The target is a biotin-requiring enzyme from Roseovarius lutimaris, and the sequence used here may represent just one of its domains.

Target sequence: MVGTFYSRPSPDEPEFVSVGTQVEIGTPVCIIEVTKLFTTIESTKAGTVKAILAEDGQLVDYGQALFVID

The binder is a nanobody (VHH) of 123 residues, with this starting sequence: QVQLQESGGGLVQAGDSLRLSCAASGRISSNYTMGWFRQAPGKEREFVAASTPGPVIIDSVKGRFTISRNNAKNTVYLQMNSLKPEDTAVYYCVALREYLVDGVIILGEPDYWGQGTQVTVSS

Predicted structure:
Amino acid sequence: MVGTFYSRPSPDEPEFVSVGTQVEIGTPVCIIEVTKLFTTIESTKAGTVKAILAEDGQLVDYGQALFVID
Amino acid sequence: QVQLQESGGGLVQAGDSLRLSCAASGRISSNYTMGWFRQAPGKEREFVAASTPGPVIIDSVKGRFTISRNNAKNTVYLQMNSLKPEDTAVYYCVALREYLVDGVIILGEPDYWGQGTQVTVSS
């Protein structure tokens, strides 16, 4: 288990990305929390976000696909 | 060299089911995931589903479509239930490059595309 998926930096802020957002390598796309440890996931792909495969607050597992970026 | 061949498309009525199959000829390396895109008339290609560990599917078809895989046959399936006219599209089998980032995966552009199979849902 990797942790909890957050689509935004905090509840009062907009999502990092939406379907259709253009991203570059290094663009933050989500946060994963494990026991109060927060890791910002940055895209390793440049392209357009075609799908976001987890919902805000969803538990996600190791090796789970979270984005399609092409 | 890898070829992807879809089958199972056709013309059906709203509420019907179809099962699409995609067989890969040749070897797909372990850092690729097989999945499905679709393209409705006049629209951009859109991601539908990927056969990852913990398979994923887009929200608009969640609960209606299911993706599964037969590893021994190197084949993925898309079970499409409760079909609607808006599901009308050419369905493409794809192989997407996996990028592992801190224990989770970003799926990249499809490196391999099938020729597509037409699904038409009439009212």

Residues are numbered sequentially along each chain, with no antibody numbering scheme. The site covers target strand residues 39–42 and 67–70, the neighbouring loops at 43–45 and 61–66, and a patch around A51 and L53. At the start, binder CDR3 residues 103, 105 and 107 form backbone hydrogen bonds along target G63 to I69, much as paired β-strands do. Binder V101 and V104 rest against target I41, while framework F47 and CDR2 V56 cover target L53.

All structures and binding effects here are computed from modelled interfaces, and none is measured. Each variant is built from, and compared with, the best design so far, called the reference. Mutations always refer to the binder.

What happens when CDR3 receives I105N/I106L?

Result: Computed binding goes down sharply. In the reference, I105 lies against target G63 and A65 and pairs its backbone with Q64 and L66, while I106 touches target S43, F67 and I69. The variant has no reliable pose. Both mutations remove β-branched side chains, which favor an extended strand, and one adds polarity, so the pairing may suffer. Their effects cannot be separated.

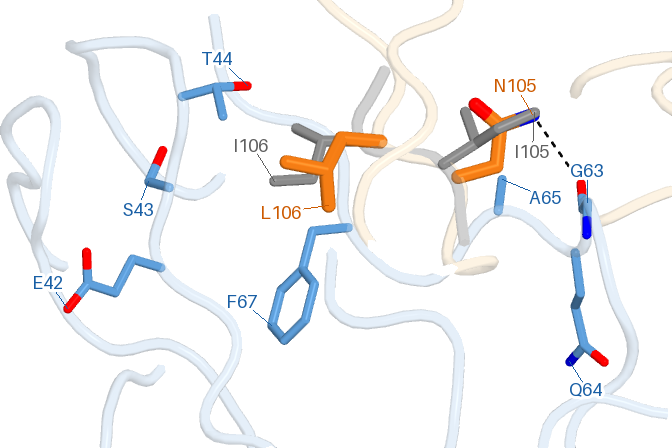
I105N/I106L near target S43, G63, A65 and F67, with old side chains in gray, new ones in orange and target residues in blue. Only one of the repeated predictions is pictured each time, with dashes for its possible hydrogen bonds; the text goes by what most predictions agree on, which may be fewer bonds.

How does P53N/I105V, spanning CDR2 and CDR3, compare?

Result: This is a better predicted binder and becomes the reference. Binder P53 has no consistent target contact, whereas N53 hydrogen-bonds to the backbone of target Y62. The smaller V105 keeps the packing and backbone bonds of isoleucine. The new polar contact is a plausible source of the gain, although neither mutation is tested alone.

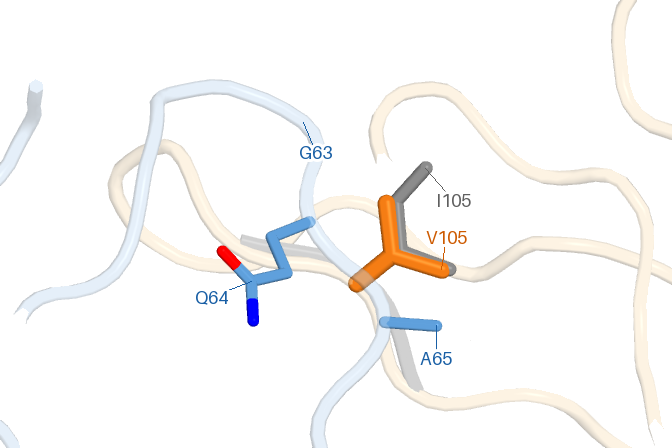
I105V beside target G63, Q64 and A65.

What does E109P do farther along CDR3?

Result: The predicted effect is positive, and the mutation is carried forward. Binder E109 forms a salt bridge with target K45 in the starting design, but in the reference it only lies against target D70, another acid. Proline touches both K45 and D70, removing the like charge and probably stiffening the loop. Elsewhere, binder R45 gains a backbone hydrogen bond to target K50, binder V104 reaches target I32, and binder P110 meets target D70. Binder I106 loses contact with target I69.

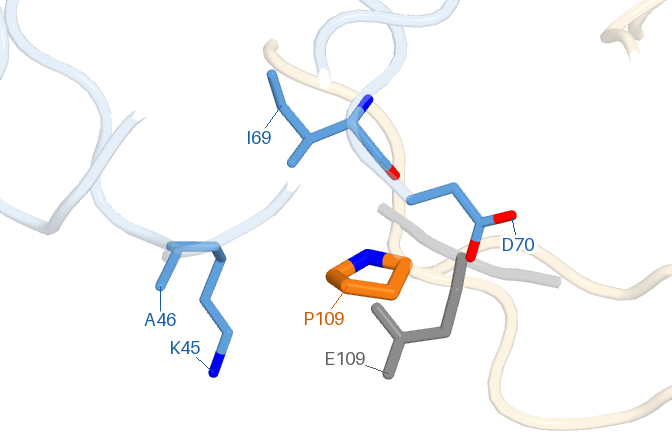
E109P with target K45, I69 and D70.

Does reversing a CDR3 charge with E98R matter?

Result: Computed binding is essentially unchanged, so the reference stays. Binder E98 has no lasting target contact, and arginine only grazes target G63. Binder D59 is no longer close to the like-charged target E55, but this brings no evident benefit. Position 98 appears peripheral.

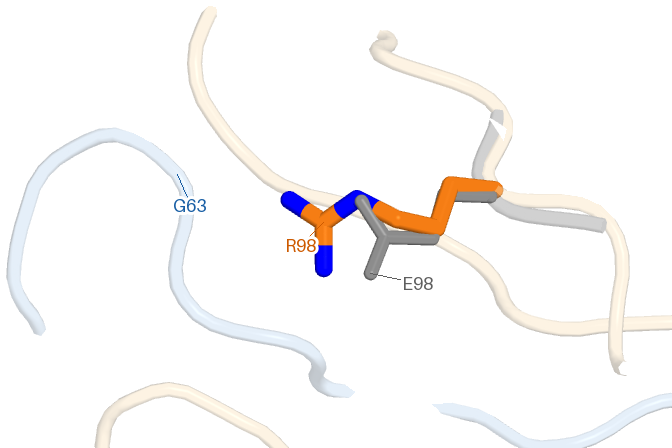
E98R near target G63.

What follows from G103R/L107T, at two backbone-paired positions?

Result: The variant is predicted to bind far more weakly and is dropped. R103 keeps its backbone bond to target G63 and adds contact with target Y62. T107 still pairs with target F67 and I69, but loses leucine's packing against A65 and V68.

The pose also shifts. Binder T52, N53 and K62 find polar partners in target Q58, L59 and E55, while binder F47 leaves target V68 and binder R45 loses target K50. A short, polar threonine may cover this hydrophobic patch too poorly for the new bonds to compensate.

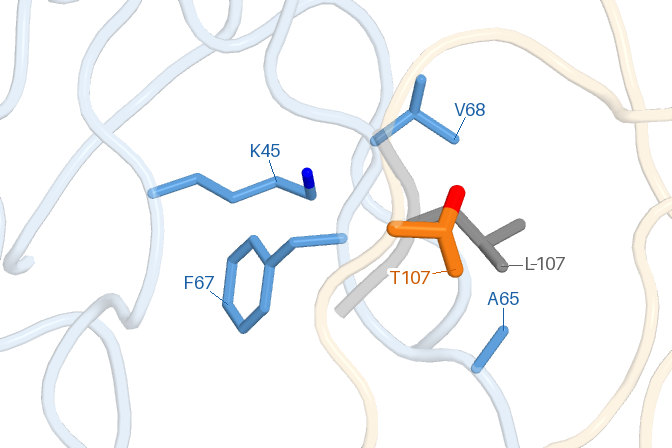
L107T with target A65, F67 and V68.

And the two larger CDR3 side chains of L100F/V101L?

Result: Computed binding falls steeply, and neither mutation is kept. F100 settles against target Y62 and G63, which leucine only brushes. L101 touches target I41 and T44 just as valine does, while binder V104 loses target I32. These modest contact changes do not explain so large a drop.

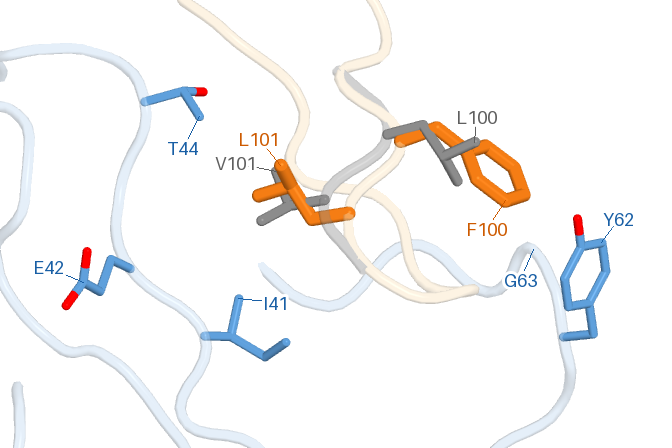
L100F/V101L among target I41, T44, Y62 and G63.

What about adding acids to CDR2 and CDR3 with T52D/G108D?

Result: The pair is expected to hurt greatly, and the reference stands. Binder T52 originally skims target A65, and binder G108 skims target K45 and I69. No dependable pose emerges for the variant, so a salt bridge to K45 cannot be assumed. Charge near a nonpolar surface may be costly, or position 108 may need glycine's small size and backbone freedom.

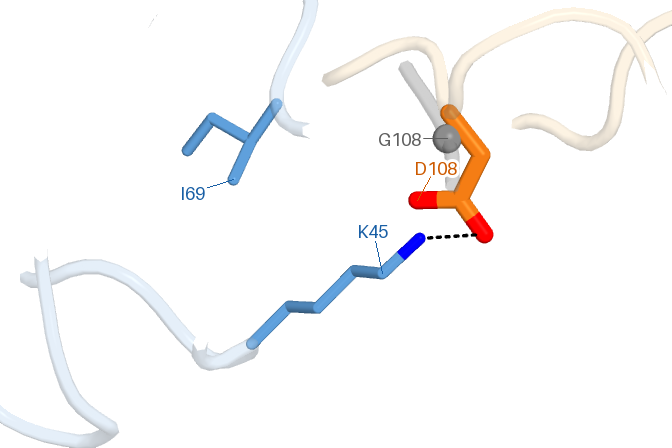
G108D beside target K45 and I69.

How do two earlier mutations behave when combined as L100F/G103R?

Result: The predicted effect is about neutral, and the reference is retained. F100 again lies against target Y62 and G63. R103 touches target V2 and Y62 and preserves its backbone bond, while binder D102 loses target T39. Since this pair is tolerated, suspicion for the earlier drops falls on L107T and V101L, though neither is isolated.

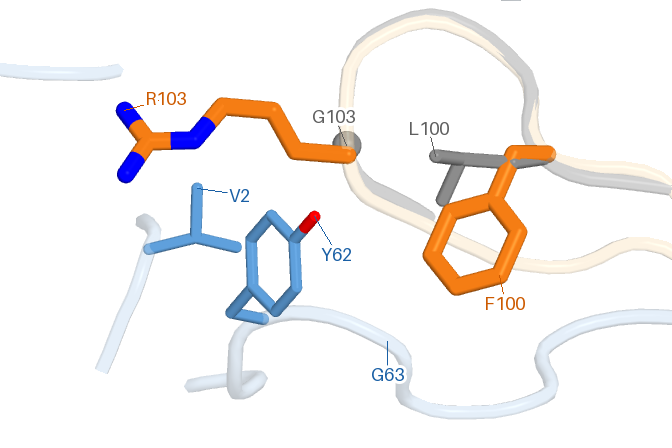
L100F/G103R near target V2, Y62 and G63.

What is the effect of V56P/P109E, in CDR2 and CDR3?

Result: This is a poorer predicted binder and is set aside. P56 touches target L53 as valine does. Glutamate at 109 stays against target D70 but gives up K45. The contacts that binder R45, V104 and P110 gained with E109P disappear, and binder I106 regains target I69. This reversal points to position 109, without excluding a cost from V56P.

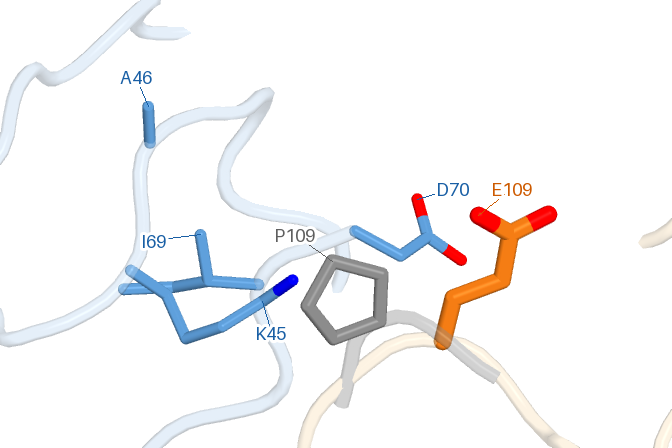
P109E with target K45, I69 and D70.

How does the paired CDR3 strand respond to the rings of V105F/I106H?

Result: The predicted effect is strongly negative, so the reference holds. Binder V105 normally sits against target G63 and A65, and binder I106 against target F67. The variant cannot be placed with confidence. Bulky rings may crowd the two backbones, and once again both β-branched residues are gone. Either mutation could be responsible.

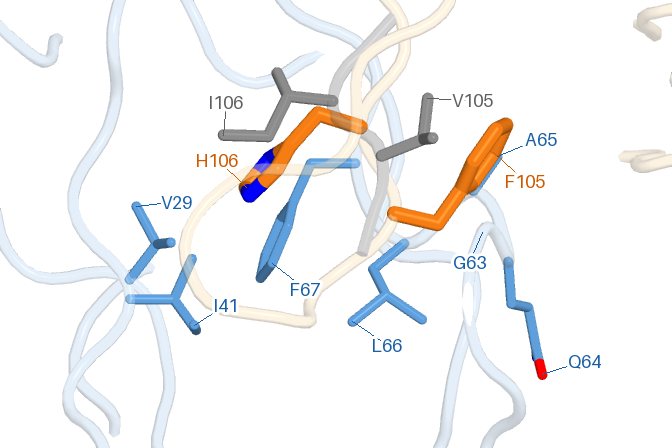
V105F/I106H laid onto the reference pose, near target I41, G63, A65 and F67.

What if both positions in V105I/P109E return to their starting residues?

Result: Computed binding goes down, and the variant is not adopted. I105 makes the same contacts as valine. E109 again loses target K45, with the same changes elsewhere as in V56P/P109E. Seeing this with different partner mutations strengthens the inference that proline at 109 organizes the surrounding interface.

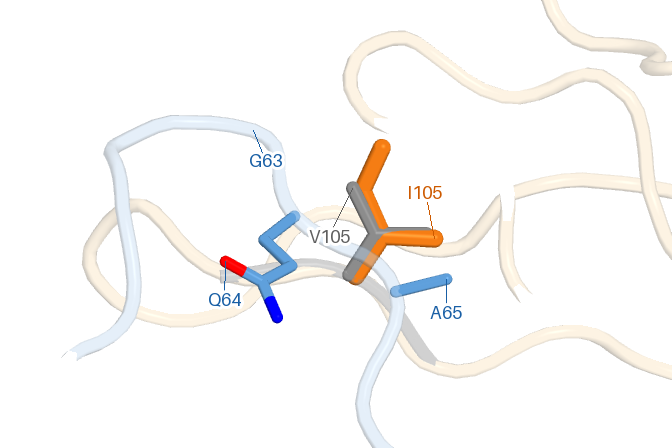
V105I against target G63, Q64 and A65.

What comes of shrinking a CDR3 side chain with Y99V?

Result: Predicted binding stays about level, leaving the reference in place. Binder Y99 lies against target K45, whereas valine touches the neighbouring T44. One contact apparently substitutes for the other, so an aromatic ring seems optional here.

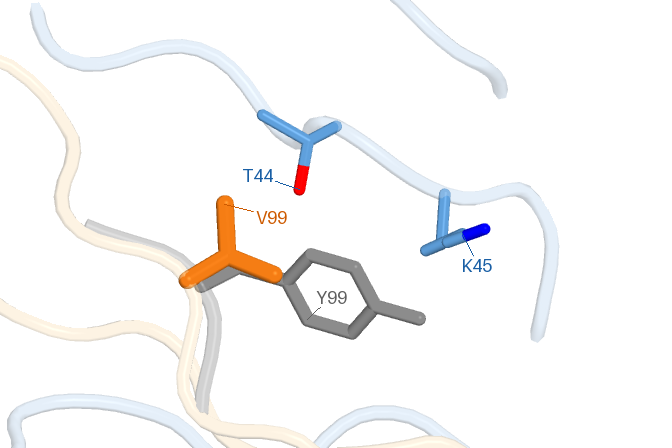
Y99V beside target T44 and K45.

How does P55G/I57L in CDR2 fare?

Result: The variant is predicted to bind more tightly and becomes the reference. Neither position contacts the target consistently, before or after. However, nearby binder N53 gains hydrogen bonds to the backbone of target G63 and A65. Exchanging rigid proline for flexible glycine may let CDR2 position that asparagine better, though I57L could also contribute.

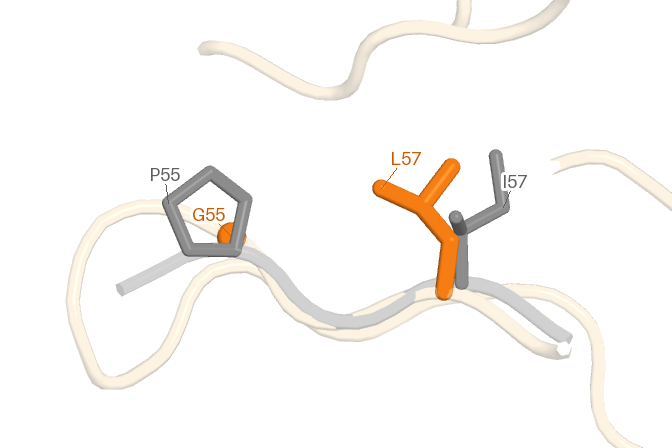
P55G/I57L, with no target residue close enough to be drawn.

What does V101L/G108Q do to CDR3?

Result: Computed binding drops a long way, and the pair is discarded. The reference has binder V101 on target I41 and T44, and binder G108 just reaching target K45 and I69. The variant yields no trustworthy pose. Both positions also change in earlier variants with large predicted losses, so either could matter, and an uncharged side chain at 108 offers no rescue in this pairing.

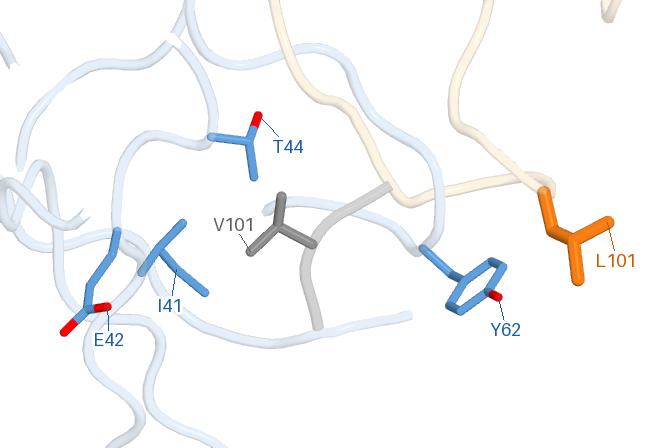
V101L laid onto the reference pose, near target I41, E42 and T44.

What about V101A/G108F, which shrinks one of those side chains and enlarges the other?

Result: This is a much poorer predicted binder, again without a reliable pose, and is not kept. Alanine would offer target I41 and T44 less surface than valine, while phenylalanine may not fit beside target K45 and I69. Every variant altering 101 or 108 has a large predicted loss, but each includes a second mutation.

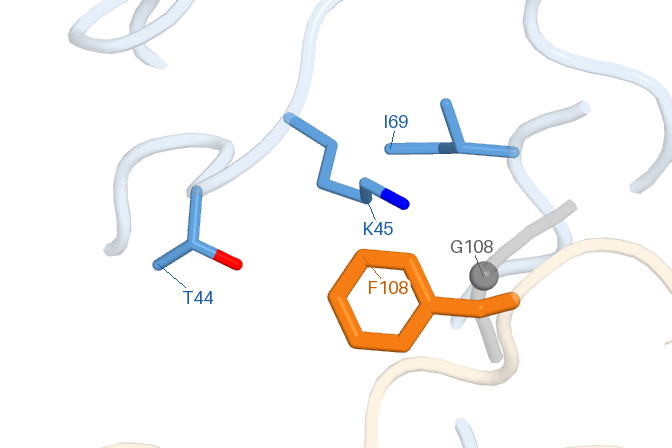
G108F near target T44, K45 and I69.

What does V105L do on its own?

Result: There is no clear change in computed binding, and valine stays. Leucine preserves the backbone bonds to target Q64 and L66 and the packing against G63 and A65, and it also touches Q64. Position 105 therefore seems to accept several aliphatic side chains and does not itself require β-branching.

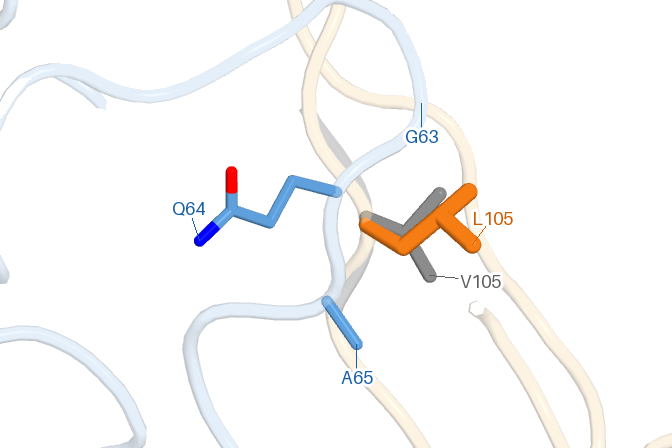
V105L with target G63, Q64 and A65.

The best design overall carries P53N/P55G/I57L/I105V/E109P. It is predicted to bind far more tightly than the starting nanobody, and its interface is modelled with confidence.

Final sequence: QVQLQESGGGLVQAGDSLRLSCAASGRISSNYTMGWFRQAPGKEREFVAASTNGGVLIDSVKGRFTISRNNAKNTVYLQMNSLKPEDTAVYYCVALREYLVDGVVILGPPDYWGQGTQVTVSS

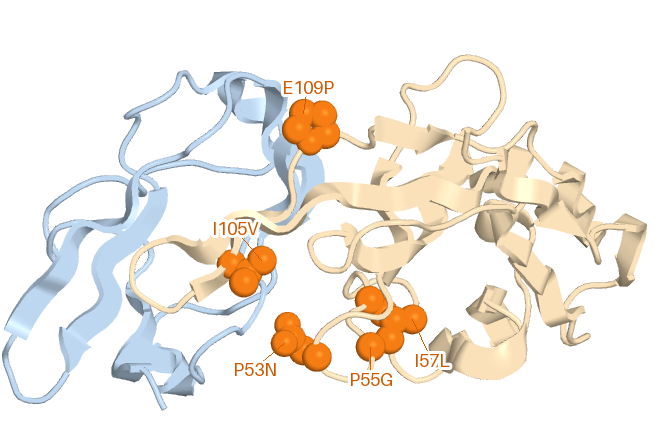
The final complex, with the target in pale blue, the binder in pale orange and side chains that differ from the start as orange spheres.

The predictions favor a CDR3 that pairs its backbone with target G63 to I69 through binder positions 103, 105 and 107. They favor valine, isoleucine or leucine at 105, isoleucine at 106 against target F67, and leucine at 107 over target A65 and V68. Binder V101 and V104 supply compact hydrophobic cover for target I41. Glycine at 108 is best left in place, and proline is preferred to glutamate at 109, beside target D70.

Outside CDR3, the favored design has asparagine at 53 bonding to the target backbone, with G55 and L57 nearby. Framework F37 and F47 cover target V68, while binder E44 and R45 form salt bridges with target K50 and D70, although none of these framework residues is varied. Binder positions 98, 99, 100 and 103 accept the replacements tried, the latter two as a pair, without predicted gain. The changes to avoid, on evidence from paired mutations, are polar or aromatic replacements across 105–107, resizing V101, and adding a side chain at 108.